# Editing a minibinder against a Micromonosporaceae peptidoglycan binding-like domain-containing protein

Target sequence: MFRRLLRLGLTALLTVTTVGGAVAISSPAQAALPHCNGAGVYTSTWSGARGATAWIPAYVSSTINFNCLLIRGDHSSGVGELQRTLTGIYSRYLGPNGVDNDFGGYTQSALRSVQADIGISADGEYGPQTRDNLCWRWTGSDNSCIWLNNNH

Starting binder, 70 residues: DPEIVKLIEEQRPAAREDPEALKIIIEYQKDLKEVNATAGGATKEKELKKVVKKAKKKFKKWLKKYNAQQ

A model of the two together, with the target as the first chain:
Amino acid sequence: MFRRLLRLGLTALLTVTTVGGAVAISSPAQAALPHCNGAGVYTSTWSGARGATAWIPAYVSSTINFNCLLIRGDHSSGVGELQRTLTGIYSRYLGPNGVDNDFGGYTQSALRSVQADIGISADGEYGPQTRDNLCWRWTGSDNSCIWLNNNH
Amino acid sequence: DPEIVKLIEEQRPAAREDPEALKIIIEYQKDLKEVNATAGGATKEKELKKVVKKAKKKFKKWLKKYNAQQ
């Protein structure tokens, strides 16, 4: 009994710590956010436009989750909502097909360009940081935008 | 799968930004959040079905009125 506990404990600790040590400090599960598969209506808490609404990308399931990712290769109405803001608010060219719900090279380049201009990581990938720092097309006007909260 | 995504994607852009359509969608999203925060198991599934049914009924009634005005 005592020898088994020492061997199992020592072997498990040595094996985990020497081979898988990086696992103990791995990011939590929320670092692997789902890809946005659709869109939803966000009601802004931004002090400049409390209660104003925007259509933004979402992961839609039994809940509506705005903490989601869009990257090259994604296709959804969520990509379309990102594209509408990139071209309608930020005047970026999206290629010959415009707003097409397809996250292609033109959309990636447009997003990277906007990210650089607004002073965030310009990786050409959409996530919660980009969501909070974009001024989103307001549902009340094609030419006006809102921030979703005060974290911009 | 998600009923609200299907309802959204079937509408023309101007229709889905109509103030009454937005109110229906916001209520639906709020109701989903409340059920997911307060219910579990079989009760959650039953309550989610009620939320979806209510939203679909409101959306169908609104859409009929909206189309009649176009």
């Amino acid at each position: 009994m005592f020898r088994r506990l020492l061997r199992l404990g020592l072997t498990a600790l040595l094996t985990v710590t020497t081979v898988g040590g990086a696992v103990a400090i791995s990011s939590p599960a929320q670092a692997a956010l789902p890809h946005c598969n659709g869109a939803g209506v966000y009601t802004s808490t931004w002090s400049g436009a409390r209660g104003a609404t925007a259509w933004i990308p979402a992961y839609v399931s039994s809940t509506i989750n705005f903490n989601c990712l869009l990257i090259r290769g994604d296709h959804s109405s969520g990509v379309g909502e990102l594209q509408r803001t990139l071209t309608g608010i930020y005047s970026r060219y999206l290629g010959p097909n415009g707003v097409d719900n397809d996250f292609g090279g033109y959309t990636q380049s447009a997003l990277r360009s906007v990210q650089a201009d607004i002073g965030i990581s310009a990786d050409g990938e959409y996530g919660p940081q980009t969501r909070d720092n974009l001024c989103w097309r307001w549902t009340g006007s094609d030419n006006s935008c809102i921030w979703l909260n005060n974290n911009h | 799968d998600p009923e609200i995504v299907k309802l959204i994607e079937e509408q023309r852009p101007a229709a889905r930004e109509d103030p009454e359509a937005l109110k229906i969608i916001i209520e639906y999203q709020k109701d989903l959040k409340e059920v997911n925060a307060t219910a579990g198991g079989a009760t959650k599934e039953k309550e989610l079905k009620k939320v979806v049914k209510k939203a679909k009924k409101k959306f169908k009634k609104w859409l009929k009125k909206y189309n009649a005005q176009q």

The target site combines a strand surface (including Val41 and Trp55), a polar helical patch (Ser77, Glu81, Arg84) and loops around Val60 to Ile64 and Arg137 to Gly140. The binder meets it with its first two helices and their connecting loop. All structures and outcomes here are computed rather than measured.

The starting binder is the first lead, and each mutant is built on the current lead.

## 1. Positions 16, 26 and 48

Arg16 to His, Ile26 to Leu and Leu48 to Ile: predicted binding is down against the current lead. On helix 1, His16 trades a salt bridge with target Glu81 for a hydrogen bond. Leu26 keeps target Val41 and adds Thr53, while position 48 still only grazes Ser62. The lost charge pair is a plausible cause, though no edit is isolated.

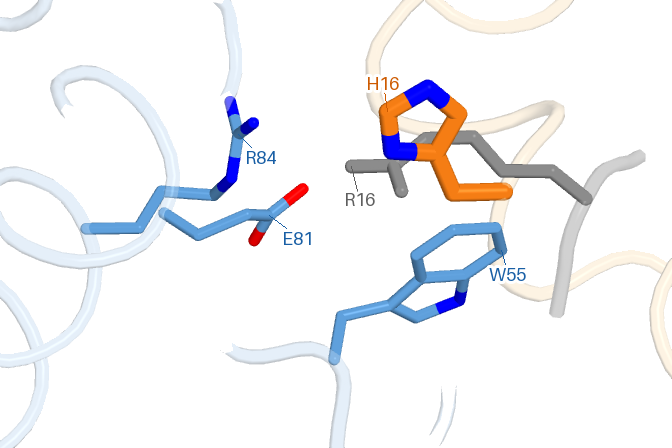
Arg16 to His beside Trp55, Glu81 and Arg84, with the old side chain gray, the new one orange and target residues blue. The close-ups each come from a single predicted structure, whose polar contacts are dashed; the text follows the consensus of the predictions, so the two can differ.

## 2. Position 16

The Arg16 to Val mutant is predicted to engage the target far less strongly than the current lead. Valine packs on target Trp55 but loses the backbone hydrogen bond to it and the Glu81 salt bridge. A long cation appears to suit this spot, despite the target's nearby Arg84.

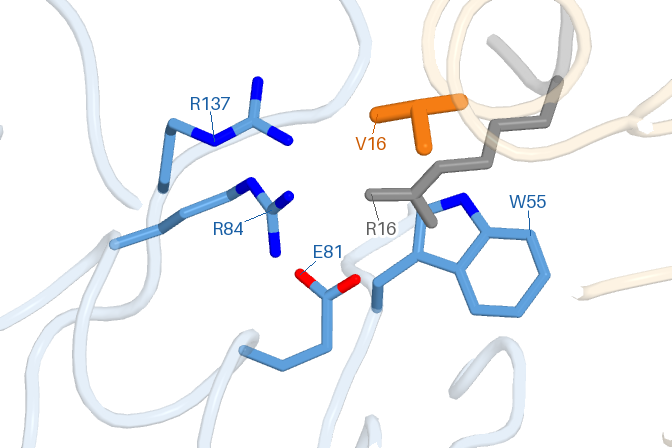
Arg16 to Val near target Trp55, Glu81, Arg84 and Arg137.

## 3. Positions 29, 32 and 44

With Gln29 to Lys, Leu32 to Phe and Lys44 to Ala, the modelled interface is far worse. No reliable placement emerges. In the current lead, Gln29 on helix 2 hydrogen-bonds to the backbone of target Val41, and both it and Leu32 rest on Ile64. Either edit could spoil that fit; Lys44 has no steady contact to lose.

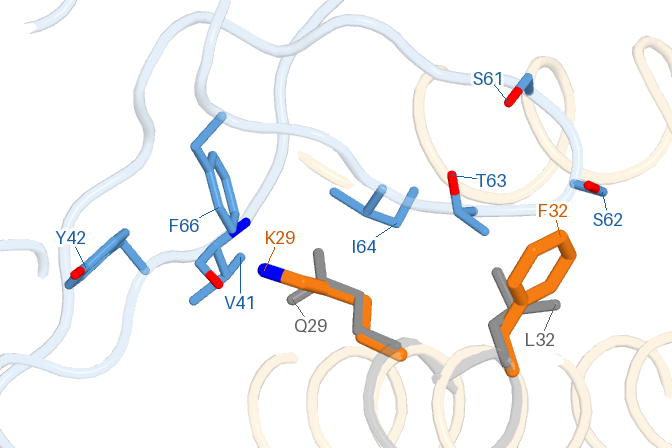
Gln29 to Lys and Leu32 to Phe, laid onto the earlier pose near target Val41, Ser62 and Ile64.

## 4. Positions 5 and 44

For Val5 to Phe and Lys44 to Leu, the computed verdict is beneficial. Phe5 keeps valine's contact with target Val60 and also reaches Gly38, while binder Leu32 picks up Thr63. Position 44 stays off the interface, so the larger ring is the likelier contributor. Both edits enter the current lead.

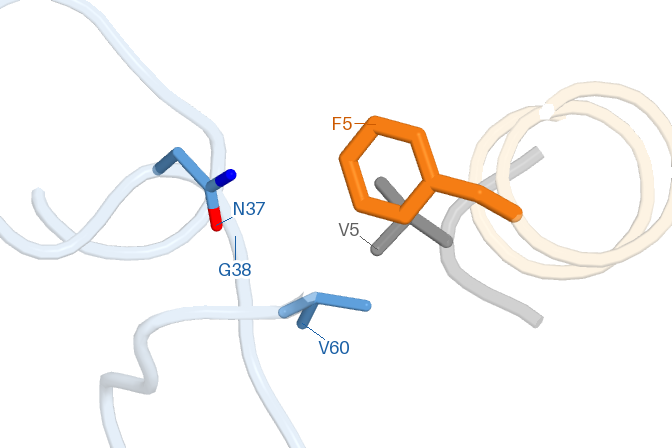
Val5 to Phe beside target Asn37, Gly38 and Val60.

## 5. Positions 5 and 29

Introducing Phe5 to Arg and Gln29 to Tyr greatly decreases predicted affinity. The binder has no dependable pose. Arginine puts a charge where a ring covered target Val60, and tyrosine removes the amide that bonded to the Val41 backbone. Either could be responsible.

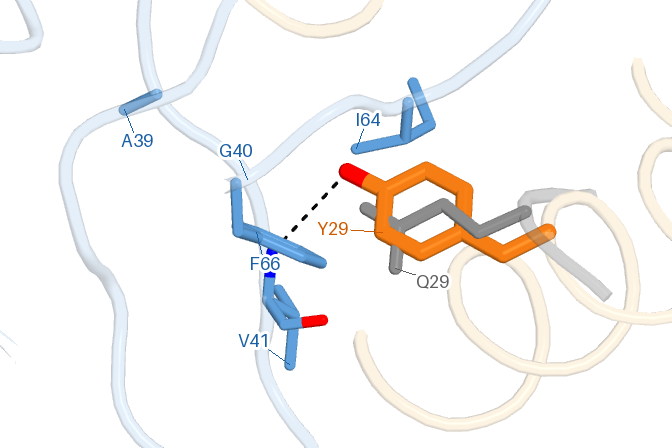
Gln29 to Tyr near target Val41, Ile64 and Phe66.

## 6. Position 9

Glu9 to Lys: predicted binding is sharply down. Glu9 on helix 1 hydrogen-bonds to target Ser77, whereas lysine finds no steady partner, and binder Phe5 loses Gly38. Lysine cannot accept a hydrogen bond as a carboxylate does, which probably matters here.

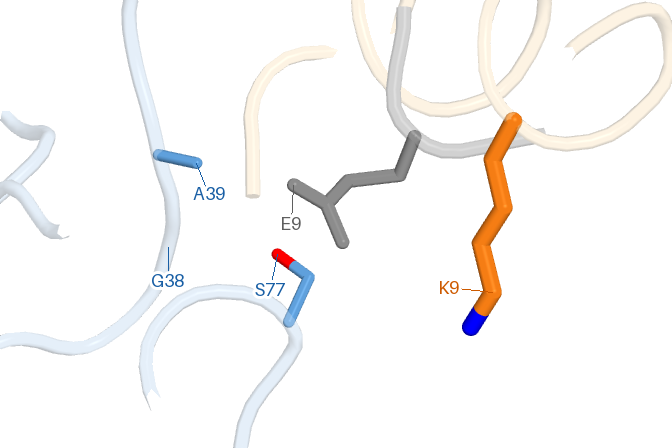
Glu9 to Lys near target Gly38, Ala39 and Ser77.

## 7. Position 16

The Arg16 to Met mutant is expected to bind less strongly than the current lead. Methionine keeps the backbone hydrogen bond to target Trp55 and packs on Trp55 and Arg84, but cannot pair with Glu81. Length and packing seem to replace only part of what arginine supplies.

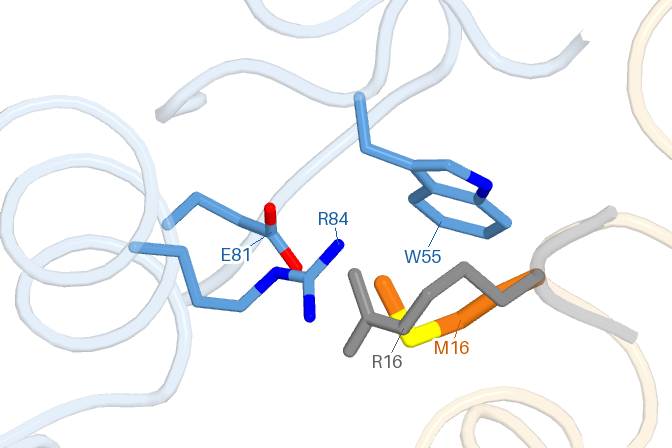
Arg16 to Met beside target Trp55, Glu81 and Arg84.

## 8. Positions 11, 30 and 46

With Gln11 to Asn, Lys30 to Ser and Lys46 to Arg, the modelled interface is better. These positions, one on each binder helix, make no steady target contact before or after, so contacts do not explain the gain. All three edits carry forward.

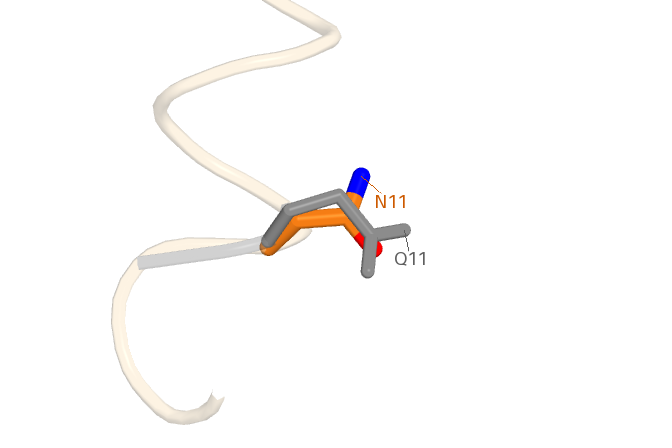
Gln11 to Asn, with no target residue close enough to draw.

## 9. Positions 5 and 29

For Phe5 to Leu and Gln29 to Ala, the computed verdict is strongly detrimental. No convincing complex forms in the model. Leucine is still hydrophobic, and so might suit target Val60, but alanine cannot reproduce glutamine's bond to Val41. Suspicion falls on position 29, although it has not changed alone.

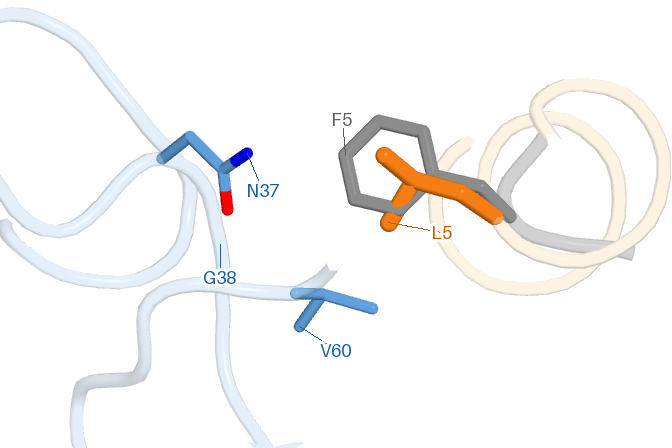
Phe5 to Leu near target Asn37, Gly38 and Val60.

## 10. Positions 9 and 12

Introducing Glu9 to Asp and Arg12 to Trp lowers predicted affinity substantially. In the current lead, Arg12 on helix 1 packs on target Trp55 and hydrogen-bonds to Ser77 and the Ala39 backbone. Trp12 packs widely and bonds to Glu81, and Asp9 still bonds to Ser77. However, the pose shifts and binder Arg16 loses its backbone bond to Trp55, so the new contacts may come at the cost of overall fit.

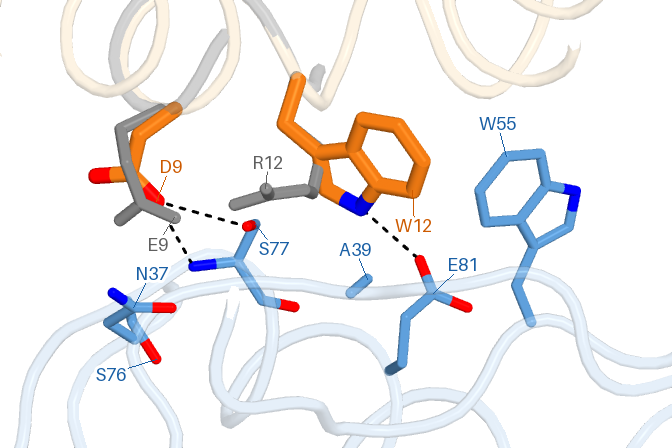
Arg12 to Trp and Glu9 to Asp near target Trp55, Ser77 and Glu81, with the old binder laid onto the new pose.

## 11. Positions 9 and 25

Glu9 to Thr and Ile25 to Met: predicted binding is far below the current lead. Met25 on helix 2 preserves isoleucine's contacts with target Val41 and Trp55. Thr9 loses Ser77, perhaps for lack of reach, and so does binder Arg12. These missing hydrogen bonds are the likelier cause.

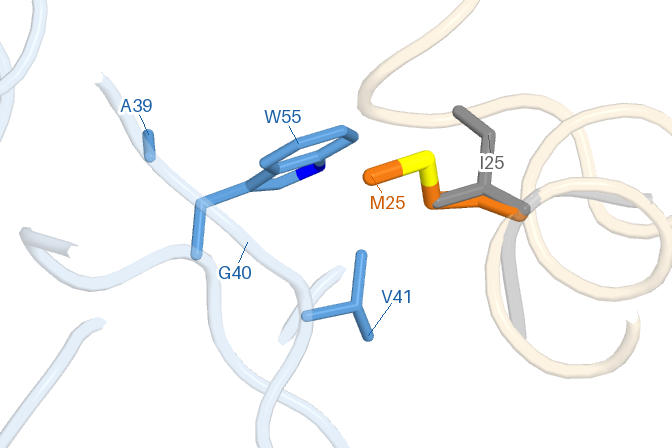
Ile25 to Met beside target Val41 and Trp55.

## 12. Positions 5, 8 and 12

The mutant with Phe5 to Val, Ile8 to Met and Arg12 to Ala is predicted to engage the target less strongly. The pose shifts, and position 5 moves from target Val60 to Trp55. Met8 loses isoleucine's faint touch on Trp55, and Ala12 keeps none of arginine's contacts. Helix 1 seems less well anchored, but the edits cannot be separated.

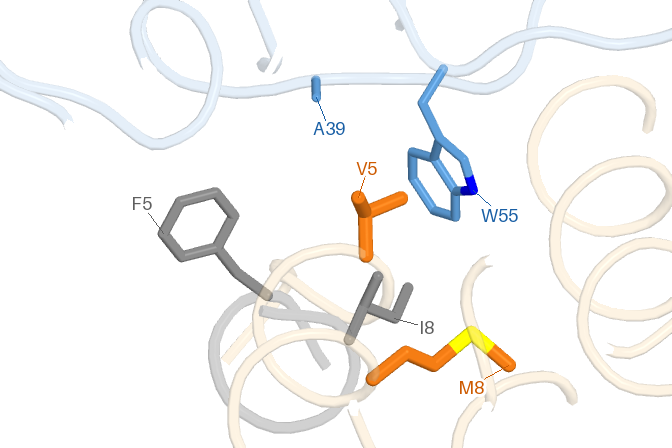
Phe5 to Val and Ile8 to Met near target Ala39 and Trp55, with the old binder laid onto the new pose.

## 13. Positions 9 and 12

With Glu9 to Ser and Arg12 to Ala, the modelled interface is far worse. Neither small side chain holds a steady contact, so both hydrogen bonds to target Ser77 disappear. This patch appears to need long polar side chains.

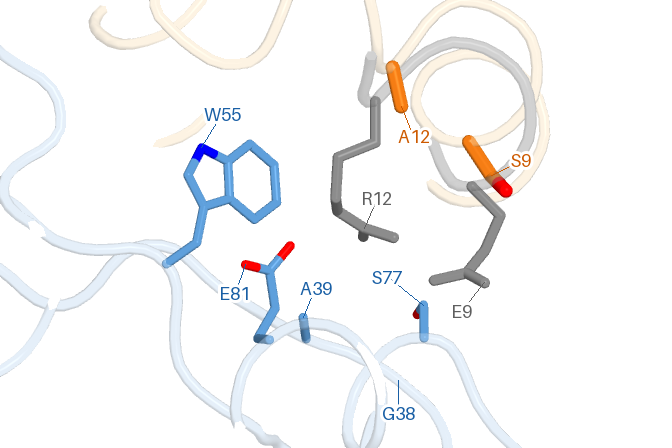
Arg12 to Ala and Glu9 to Ser near target Trp55, Ser77 and Glu81.

## 14. Position 26

For Ile26 to Leu, the computed verdict is inconsequential, and the current lead stays. Both isomers pack on target Val41. This suggests that the loss in mutant 1 came from its other edits, most plausibly His16.

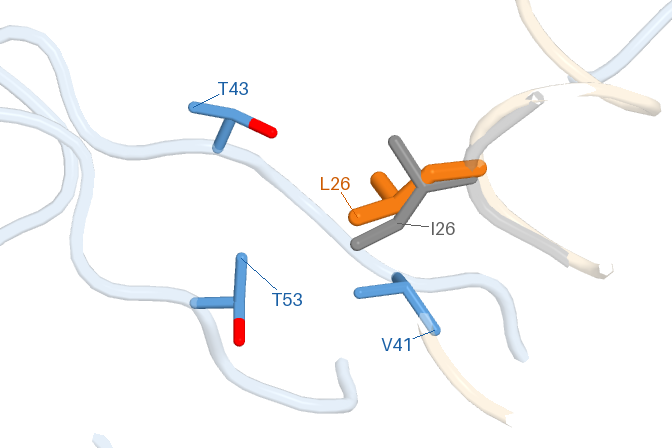
Ile26 to Leu near target Val41, Thr43 and Thr53.

## 15. Position 17

Introducing Glu17 to Asp increases predicted affinity. In the current lead, this loop glutamate packs on target Thr139 and lies near the like-charged Asp142. Aspartate instead forms a salt bridge with Arg137, as glutamate did in the starting binder, and hydrogen-bonds to the Gly140 backbone. Binder Phe5 also gains Asn37. The shorter side chain seems to place the same charge better, and the edit is kept.

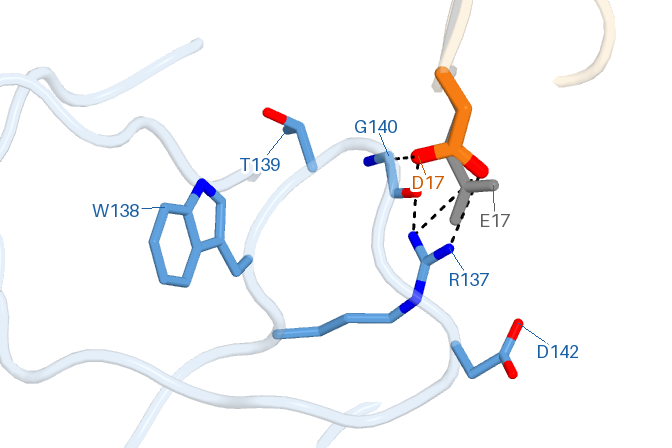
Glu17 to Asp near target Arg137, Thr139, Gly140 and Asp142.

## 16. Positions 16, 29 and 36

Arg16 to Trp, Gln29 to Tyr and Asn36 to Thr: predicted binding is steeply down. The model cannot place the binder with confidence. The replaced side chains supplied the salt bridge to target Glu81 and hydrogen bonds to the Val41 and Ser62 backbones, and any of these losses could contribute.

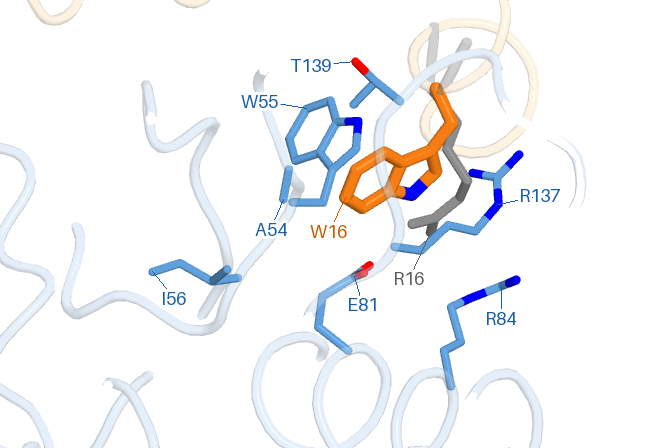
Arg16 to Trp, laid onto the earlier pose near target Trp55, Glu81 and Arg84.

## The final binder

The best design overall is mutant 15, carrying Val5 to Phe, Gln11 to Asn, Glu17 to Asp, Lys30 to Ser, Lys44 to Leu and Lys46 to Arg. Its interface is confidently modelled, and its predicted binding is far better than the starting binder's.

Final sequence: DPEIFKLIEENRPAARDDPEALKIIIEYQSDLKEVNATAGGATLERELKKVVKKAKKKFKKWLKKYNAQQ

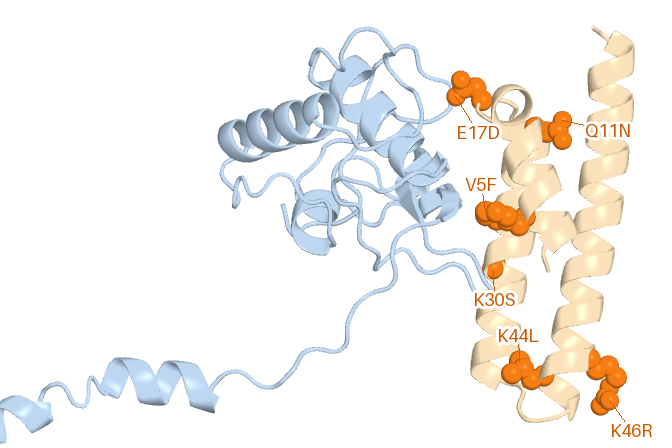
The whole final complex, with the target pale blue, the binder pale orange and side chains that differ from the start as orange spheres.

## What this target wants

The predictions favor long polar side chains on binder helix 1: Glu9 and Arg12 for target Ser77, and Arg16 for Glu81. Single edits support Glu9 and Arg16, while Arg12 changes only alongside others. They also favor a short acid at position 17 for the target's Arg137 and Gly140, and probably an aromatic ring at position 5 over Val60.

On helix 2, the modelled interface uses hydrophobic Leu22, Ile25 and Ile26 around target Val41 and Trp55, with leucine equally acceptable at 26, and Leu32 against Ile64. The amides of Gln29 and Asn36 bond to target backbone. Every mutant replacing Gln29 lacks a reliable pose, though each carries other edits.

The predictions argue against removing the positive charge at 16, reversing the charge at 9, shortening the side chains that reach target Ser77, or trading these polar contacts for bulk.